# Editing a nanobody against the ribonuclease P protein

The target was the ribonuclease P protein component of Streptococcus pyogenes serotype M1.

Target sequence: MKKTYRVKREKDFQAIFKDGKSTANRKFVIYHLNRGQDHFRVGISVGKKIGNAVTRNAVKRKIRHVIMALGHQLKSEDFVVIARKGVESLEYQELQQNLHHVLKLAQLLEKGFESEEKH

Starting nanobody, numbered sequentially rather than by an antibody scheme: EVQLVESGGGVVQPGGSLRLSCAASGFTDDISKMSWVRQAPGKGPEWVSSIVTFIDYKLYADSVKGRFTISRDNSKNTLYLQMNSLRPEDTALYYCAKEDLGRNVIEYSSQGTLVTVSS

In silico complex, binder last:
Amino acid sequence: MKKTYRVKREKDFQAIFKDGKSTANRKFVIYHLNRGQDHFRVGISVGKKIGNAVTRNAVKRKIRHVIMALGHQLKSEDFVVIARKGVESLEYQELQQNLHHVLKLAQLLEKGFESEEKH
Amino acid sequence: EVQLVESGGGVVQPGGSLRLSCAASGFTDDISKMSWVRQAPGKGPEWVSSIVTFIDYKLYADSVKGRFTISRDNSKNTLYLQMNSLRPEDTALYYCAKEDLGRNVIEYSSQGTLVTVSS
Repeated sequence: MKKTYRVKREKDFQAIFKDGKSTANRKFVIYHLNRGQDHFRVGISVGKKIGNAVTRNAVKRKIRHVIMALGHQLKSEDFVVIARKGVESLEYQELQQNLHHVLKLAQLLEKGFESEEKH
Repeated sequence: EVQLVESGGGVVQPGGSLRLSCAASGFTDDISKMSWVRQAPGKGPEWVSSIVTFIDYKLYADSVKGRFTISRDNSKNTLYLQMNSLRPEDTALYYCAKEDLGRNVIEYSSQGTLVTVSS
């Protein structure tokens, strides 16, 4: 994922968490904040409660792949994807479905790009 | 319903330390963020510090950075504020607050705990 699509600066994480809105389903929490930008930026947080480093990195990789596949279907906001306990047991397709669902709930998908229910 | 009860206020000399506690009673699994807010006599509320509970991410106002530490004890559902190097301008009534996941509404404790910093 290109650096321009990543939330990297501590100040930007702080703005999202201080002033942003939270949206959740059973596997993910999204904090999101519109800062008047021309493309999305994403941060990914997978805490130690999810598993060891191998497990956490596997979850992060799956999340990155889903986000990259969505691309310009994502609204131009800053958001942080927080993994909840149980995400580590999901196969890629189920993880994709859950992440797409929470992004839809957070209204982070552009109109006309909201997909049908996925398996 | 979650109730918030804070304690630990008192009178202390400049340079001193205090630790504030905020006990959360009730079902706390949906709490996404907990905060400390203070109100000095005759002034409006001032945000002090927050913790995003799912990832233990801590934020501080510039006025307290390096002197105050927010923490949470998951086993006791208790929020703490360790206040070091206290100054007269830290004198205020300190409240704790919470936000529930996805609701985006801040709920404050009702009474506050008074911190007075004077020589």

All structures and binding effects here came from computation, not measurement.

## CDR1 and CDR3 beside the target's helix and strands

Trial 1 made K33R in CDR1, where Lys33 hydrogen-bonded to the backbone of the target's helical Phe17 and Lys18. By the model, binding was about as likely as before, so the starting design remained the reference, the best design so far. Arg33 bonded to the backbone of target Phe17 and Gly20, apparently an even trade, although binder Ser32 lost a hydrogen bond to target Tyr31.

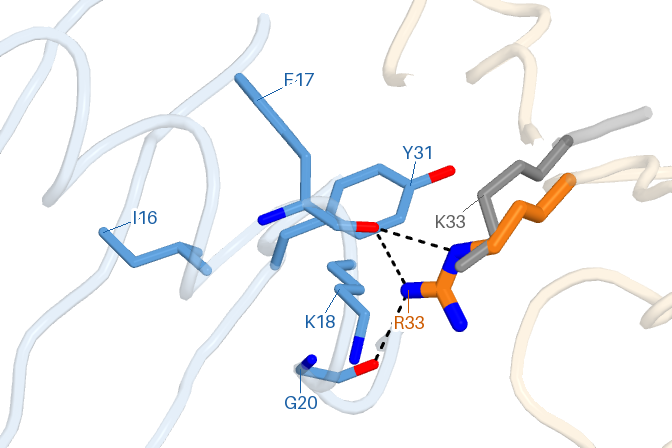
K33R near target Phe17, Lys18, Gly20 and Tyr31, with the old side chain gray, the new one orange and target residues blue. Throughout, dashed lines are the polar contacts of just the one model drawn; some don't hold up in repeat predictions, and the text doesn't count them.

Trial 2, L101M, changed a CDR3 leucine that rested on target strand residues Ala24 and Val29. The model found this design less likely to bind. Met101 kept both contacts and reached target Arg84, but binder Val52 left target Tyr31 and binder Ile55 left target Phe17. The longer side chain may have disturbed the packing of CDR2.

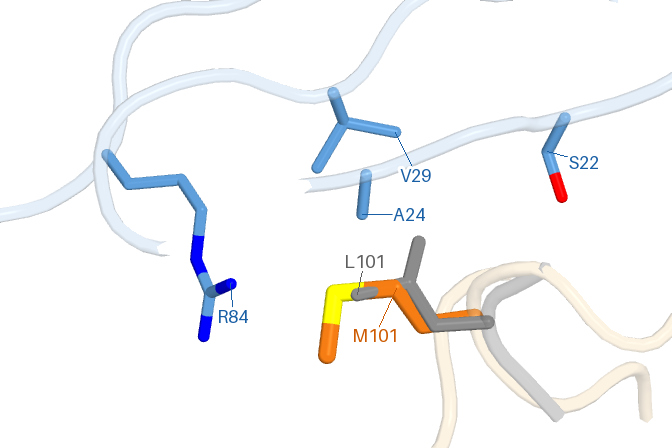
L101M beside target Ala24, Val29 and Arg84.

In trial 3, D30E lengthened a CDR1 aspartate that had no consistent target contact. Predicted binding became more likely, and this design became the reference. Glu30 only grazed target Lys85, while binder Ser32 lost a hydrogen bond to target Tyr31. A longer reach toward positive charge may have helped, though so faint a contact explained little.

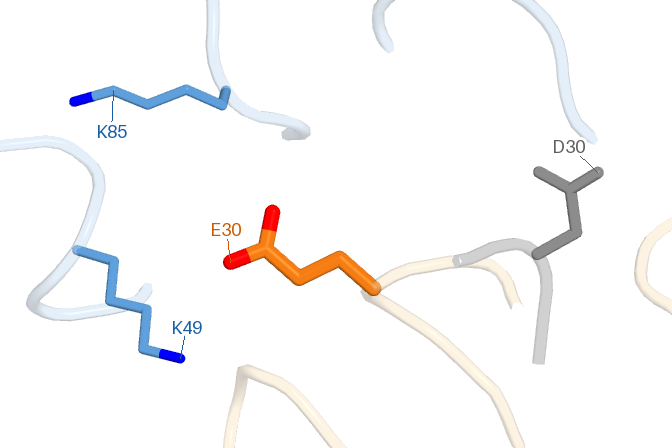
D30E near target Lys49 and Lys85, with the old binder laid onto the new pose.

## Around target Phe17 and Ser22

Trial 4 combined V52I+K58T+G102A. Val52 lay against target Phe17, Lys58 had no lasting partner, and Gly102 hydrogen-bonded through its backbone to target Ser22, including a backbone-to-backbone bond. The modelled chance of binding hardly moved, and the edits were dropped. Ile52 stayed on target Phe17, while Thr58 and Ala102 merely brushed target Gln14 and Ser22, respectively. New hydrogen bonds from binder Leu101 to target Ser22 and binder Glu30 to target Lys85 may have offset the loss of the glycine's bonds.

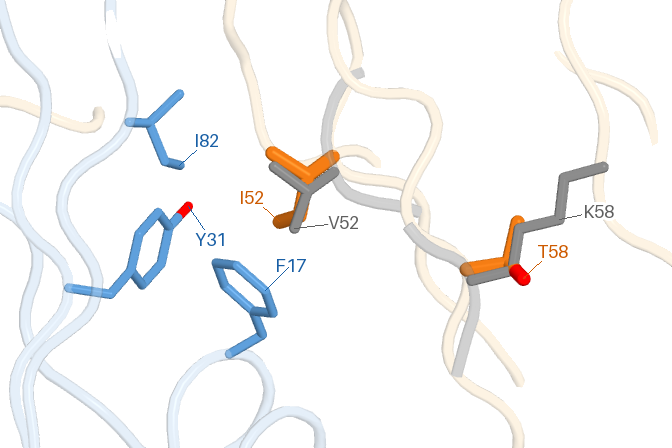
V52I+K58T with target Phe17, Tyr31 and Ile82.

Trial 5 repeated K33R with Glu30 in place, again replacing a lysine bonded to the backbone of target Phe17 and Lys18. The design was probably less likely to bind, by the model, and was set aside. Arg33 bonded to the backbone of target Phe17 and Gly20 and leaned on Tyr31, and binder Glu30 gained a salt bridge with target Lys85. These contacts did not explain the apparent decline.

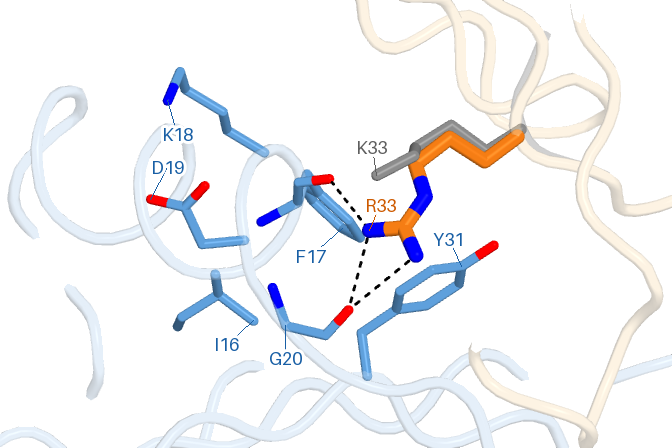
K33R among target Phe17, Lys18, Gly20 and Tyr31.

Trial 6 isolated G102A, at the glycine whose backbone paired with target Ser22. The model judged binding far less likely. Ala102 retained a hydrogen bond to that serine but lost the backbone pairing, and binder Leu101 and Asn104 lost their packing against target Val29 and Lys21, respectively. Glycine probably allowed a loop shape that alanine disfavored, a cost somehow masked by the companion edits in trial 4.

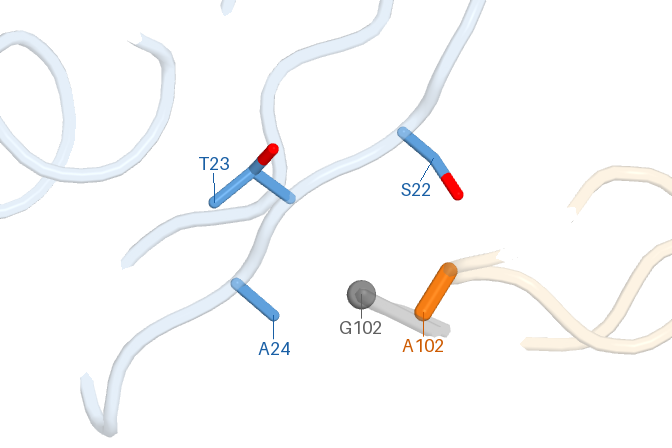
G102A alongside target Ser22, Thr23 and Ala24.

Trial 7 tested V52I alone, at the CDR2 valine touching target Phe17. Binding was predicted to be about equally likely, so valine stayed. Ile52 met the same ring, suggesting that there was room for an extra methyl group but little to gain from it.

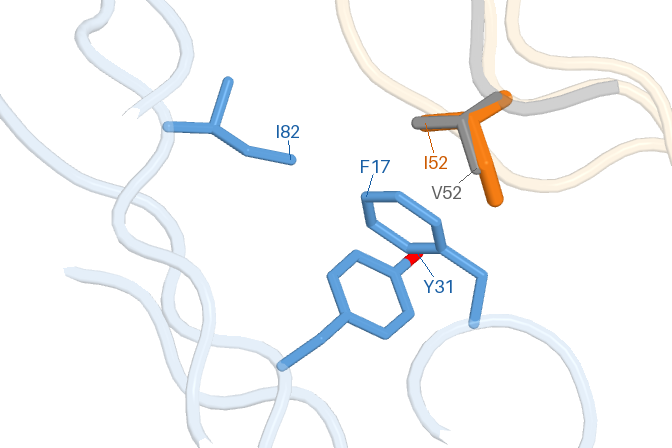
V52I near target Phe17, Tyr31 and Ile82.

In trial 8, L101W replaced a leucine that, in this reference, contacted target Val29. The result was far less likely to bind, according to the model. Trp101 spread across target Ser22, Thr23, Ala24 and Arg84, but binder Gly102 lost a hydrogen bond to target Ser22, and binder Tyr57 lost contact with target Glu10 and Phe13. The bulky indole seemed to win local contact at the expense of the overall fit.

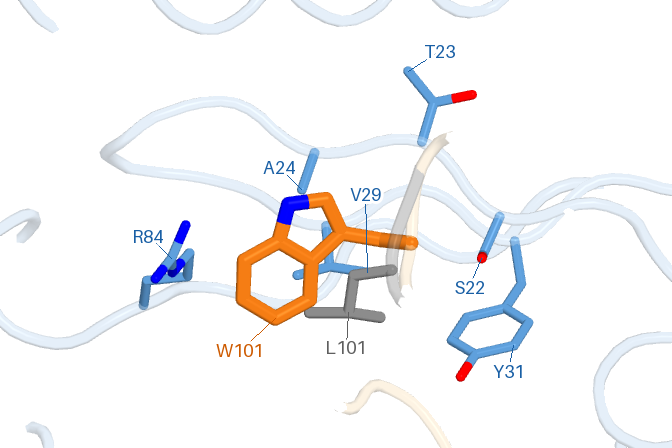
L101W with target Ser22, Thr23, Ala24, Val29 and Arg84.

## CDR1 and the surface near target Arg84

Trial 9 brought I31L+F54I+E107D. Ile31 touched target Val29, Phe54 in CDR2 lay on target Lys49 and Ile50, and Glu107 in CDR3 made no regular contact. The model saw essentially no change in the likelihood of binding, and the reference stood. Leu31 now met target Arg84 and Ile54 met target Ile82, while Asp107 remained unengaged. One set of nonpolar contacts had plausibly replaced another of similar worth.

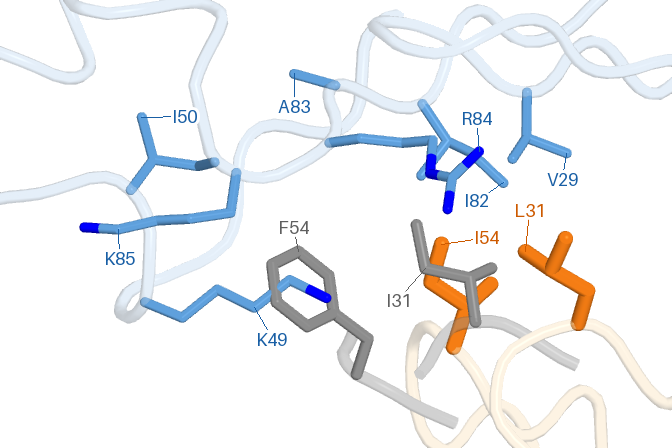
I31L+F54I with target Val29, Lys49, Ile50, Ile82 and Arg84.

Trial 10, D29R, reversed the charge of an aspartate that formed a salt bridge with target Arg84. By the model, the design was about as likely to bind as the reference, which was retained. Arg29 found no stable partner. The lost bridge may have been worth little, as is common when water competes for surface charges.

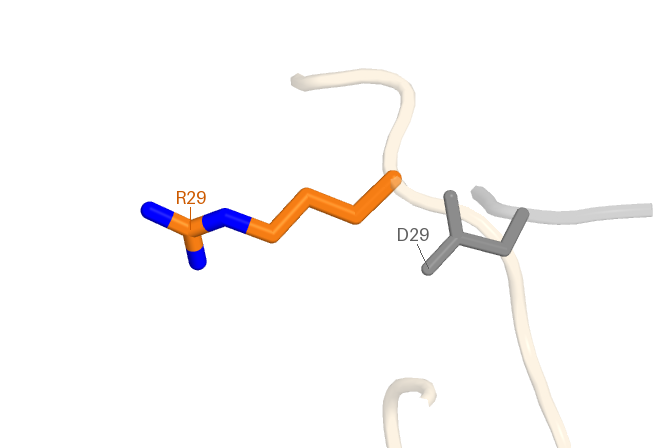
D29R with the old binder laid onto the new pose and no target residue close enough to draw.

## CDR2 and the target's aromatic residues

Trial 11 made Y57F, removing the hydroxyl from a tyrosine that hydrogen-bonded to Glu10 and nestled against Phe13 and Phe17 in the target's helix. Binding was probably less likely, by the model, so tyrosine stayed. Phe57 preserved both aromatic contacts, which pointed tentatively to the missing hydrogen bond as the cost.

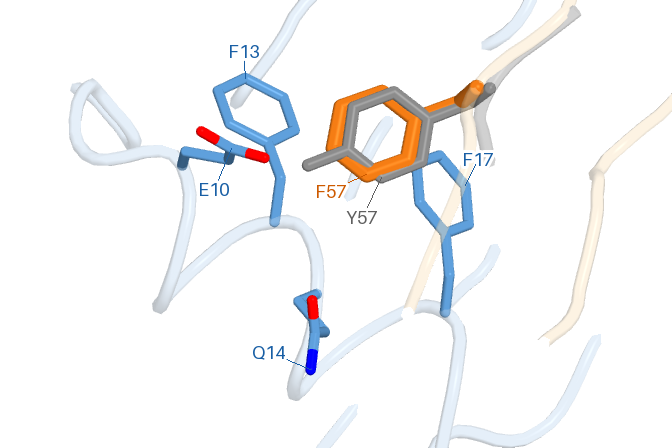
Y57F beside target Glu10, Phe13, Gln14 and Phe17.

Trial 12 joined I31L+V52W+G102Q, at positions that contacted target Val29, Phe17 and Ser22, respectively. The predicted likelihood of binding fell sharply. The pose shifted, with Leu31 adding target Arg84, Trp52 adding packing and a hydrogen bond with target Tyr31, and Gln102 exchanging the bonds to target Ser22 for contact with Ala24. Binder Lys33 also lost its bonds to the helix backbone. Bulk at position 52 or the loss of glycine could have been responsible, but the trial did not separate them.

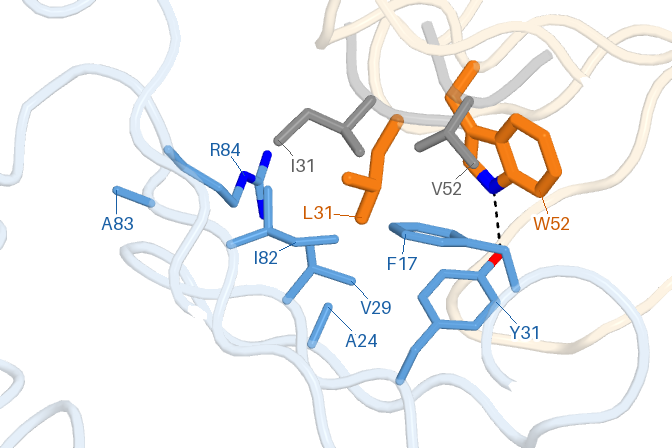
I31L+V52W among target Phe17, Val29, Tyr31 and Arg84.

## The strand surface around target Ala24, Val29 and Tyr31

In trial 13, L101A shortened the leucine resting on target Val29. The model rated the design more likely to bind, making it the reference. Ala101 still reached that valine, binder Phe54 joined it there, and binder Ser32 regained its hydrogen bond to target Tyr31. Given the methionine and tryptophan results, a small side chain probably let the loops settle more comfortably. Binder Tyr57 lost its bond to target Glu10, so that bond was evidently not essential.

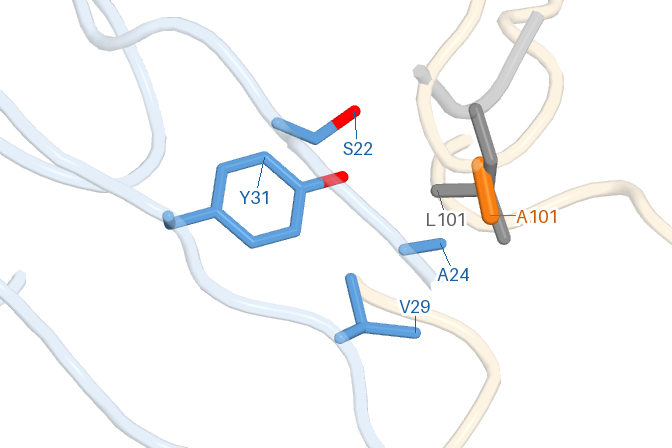
L101A near target Ser22, Ala24, Val29 and Tyr31.

Trial 14 applied I31L+K33R+F54I. In the new reference, Ile31 had no persistent contact, Lys33 bonded to the backbone of target Phe17 and Lys18, and Phe54 touched target Val29. Binding became slightly more likely, by the model, and all three edits were carried forward. Leu31 lay against target Arg84, Ile54 met target Ile82, and Arg33 bonded to the backbone of target Phe17 and Gly20 while touching Tyr31. Binder Tyr57 also recovered its bond to target Glu10. These edits had brought no gain earlier, so the benefit may have depended on their combination or on Ala101.

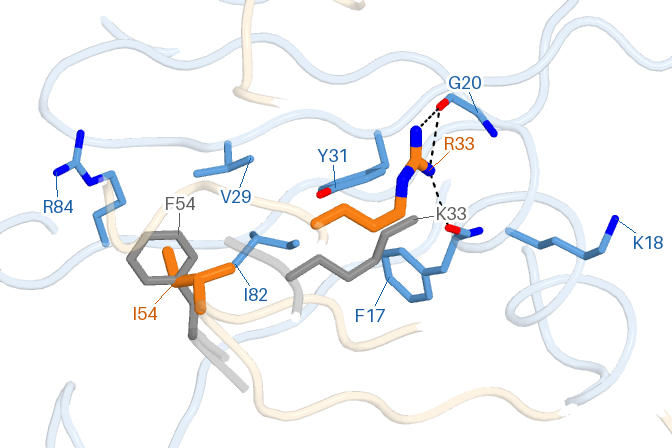
K33R+F54I with target Phe17, Gly20, Val29, Tyr31 and Ile82.

Trial 15, A101M, replaced an alanine that by then sat against target Ser22 and Thr23. The model made this design far less likely to bind, and alanine was kept. Met101 added contact with target Ala24, while binder Glu30 lost a salt bridge with target Arg84. Once again, a larger residue here appeared to unsettle contacts elsewhere.

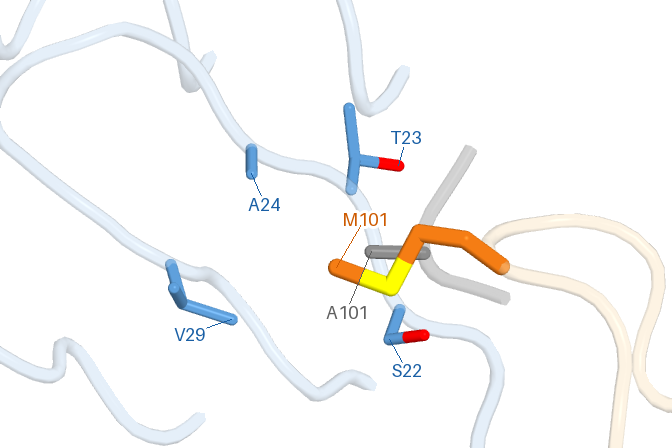
A101M beside target Ser22, Thr23, Ala24 and Val29.

## The interface as a whole

The best design came from trial 14 and carried D30E+I31L+K33R+F54I+L101A. By the model, it was far more likely to bind than the starting nanobody, and its interface was predicted with confidence.

Final sequence: EVQLVESGGGVVQPGGSLRLSCAASGFTDELSRMSWVRQAPGKGPEWVSSIVTIIDYKLYADSVKGRFTISRDNSKNTLYLQMNSLRPEDTALYYCAKEDAGRNVIEYSSQGTLVTVSS

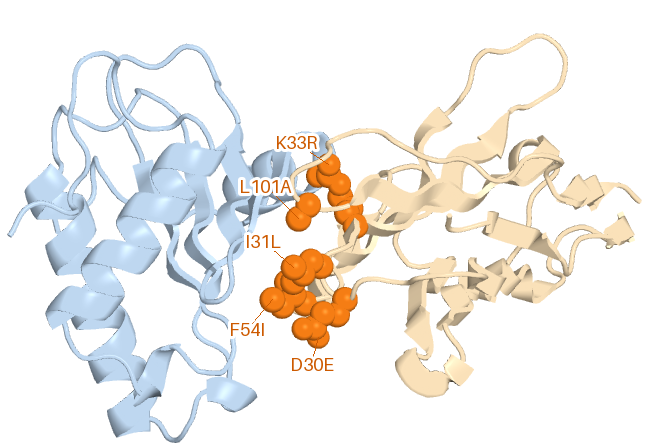
The final complex, with the target pale blue, the binder pale orange and side chains that differ from the start shown as orange spheres.

The predictions favored a binder that surrounded target Phe17 with nonpolar and aromatic side chains: Val52, Ile55, Tyr57 and Leu59, with binder Trp47 against neighboring target Lys18. Valine or isoleucine suited position 52, and tyrosine was probably preferable to phenylalanine at 57. Lysine or arginine at 33 supplied hydrogen bonds to the target backbone at the helix end, with the preference depending on context. Nearby, the favored arrangement put binder Glu30 and Leu31 against target Arg84 and binder Ile54 against target Ile82, though of these only the glutamate was tested alone.

Along the target's Ser22 strand, the predictions favored small binder residues, with alanine at 101 and glycine at 102 for backbone pairing. They argued against methionine or tryptophan at 101, against replacing Gly102 without compensation, and against judging an edit by its added contacts alone, since the larger side chains often touched more of the target while making predicted binding less likely.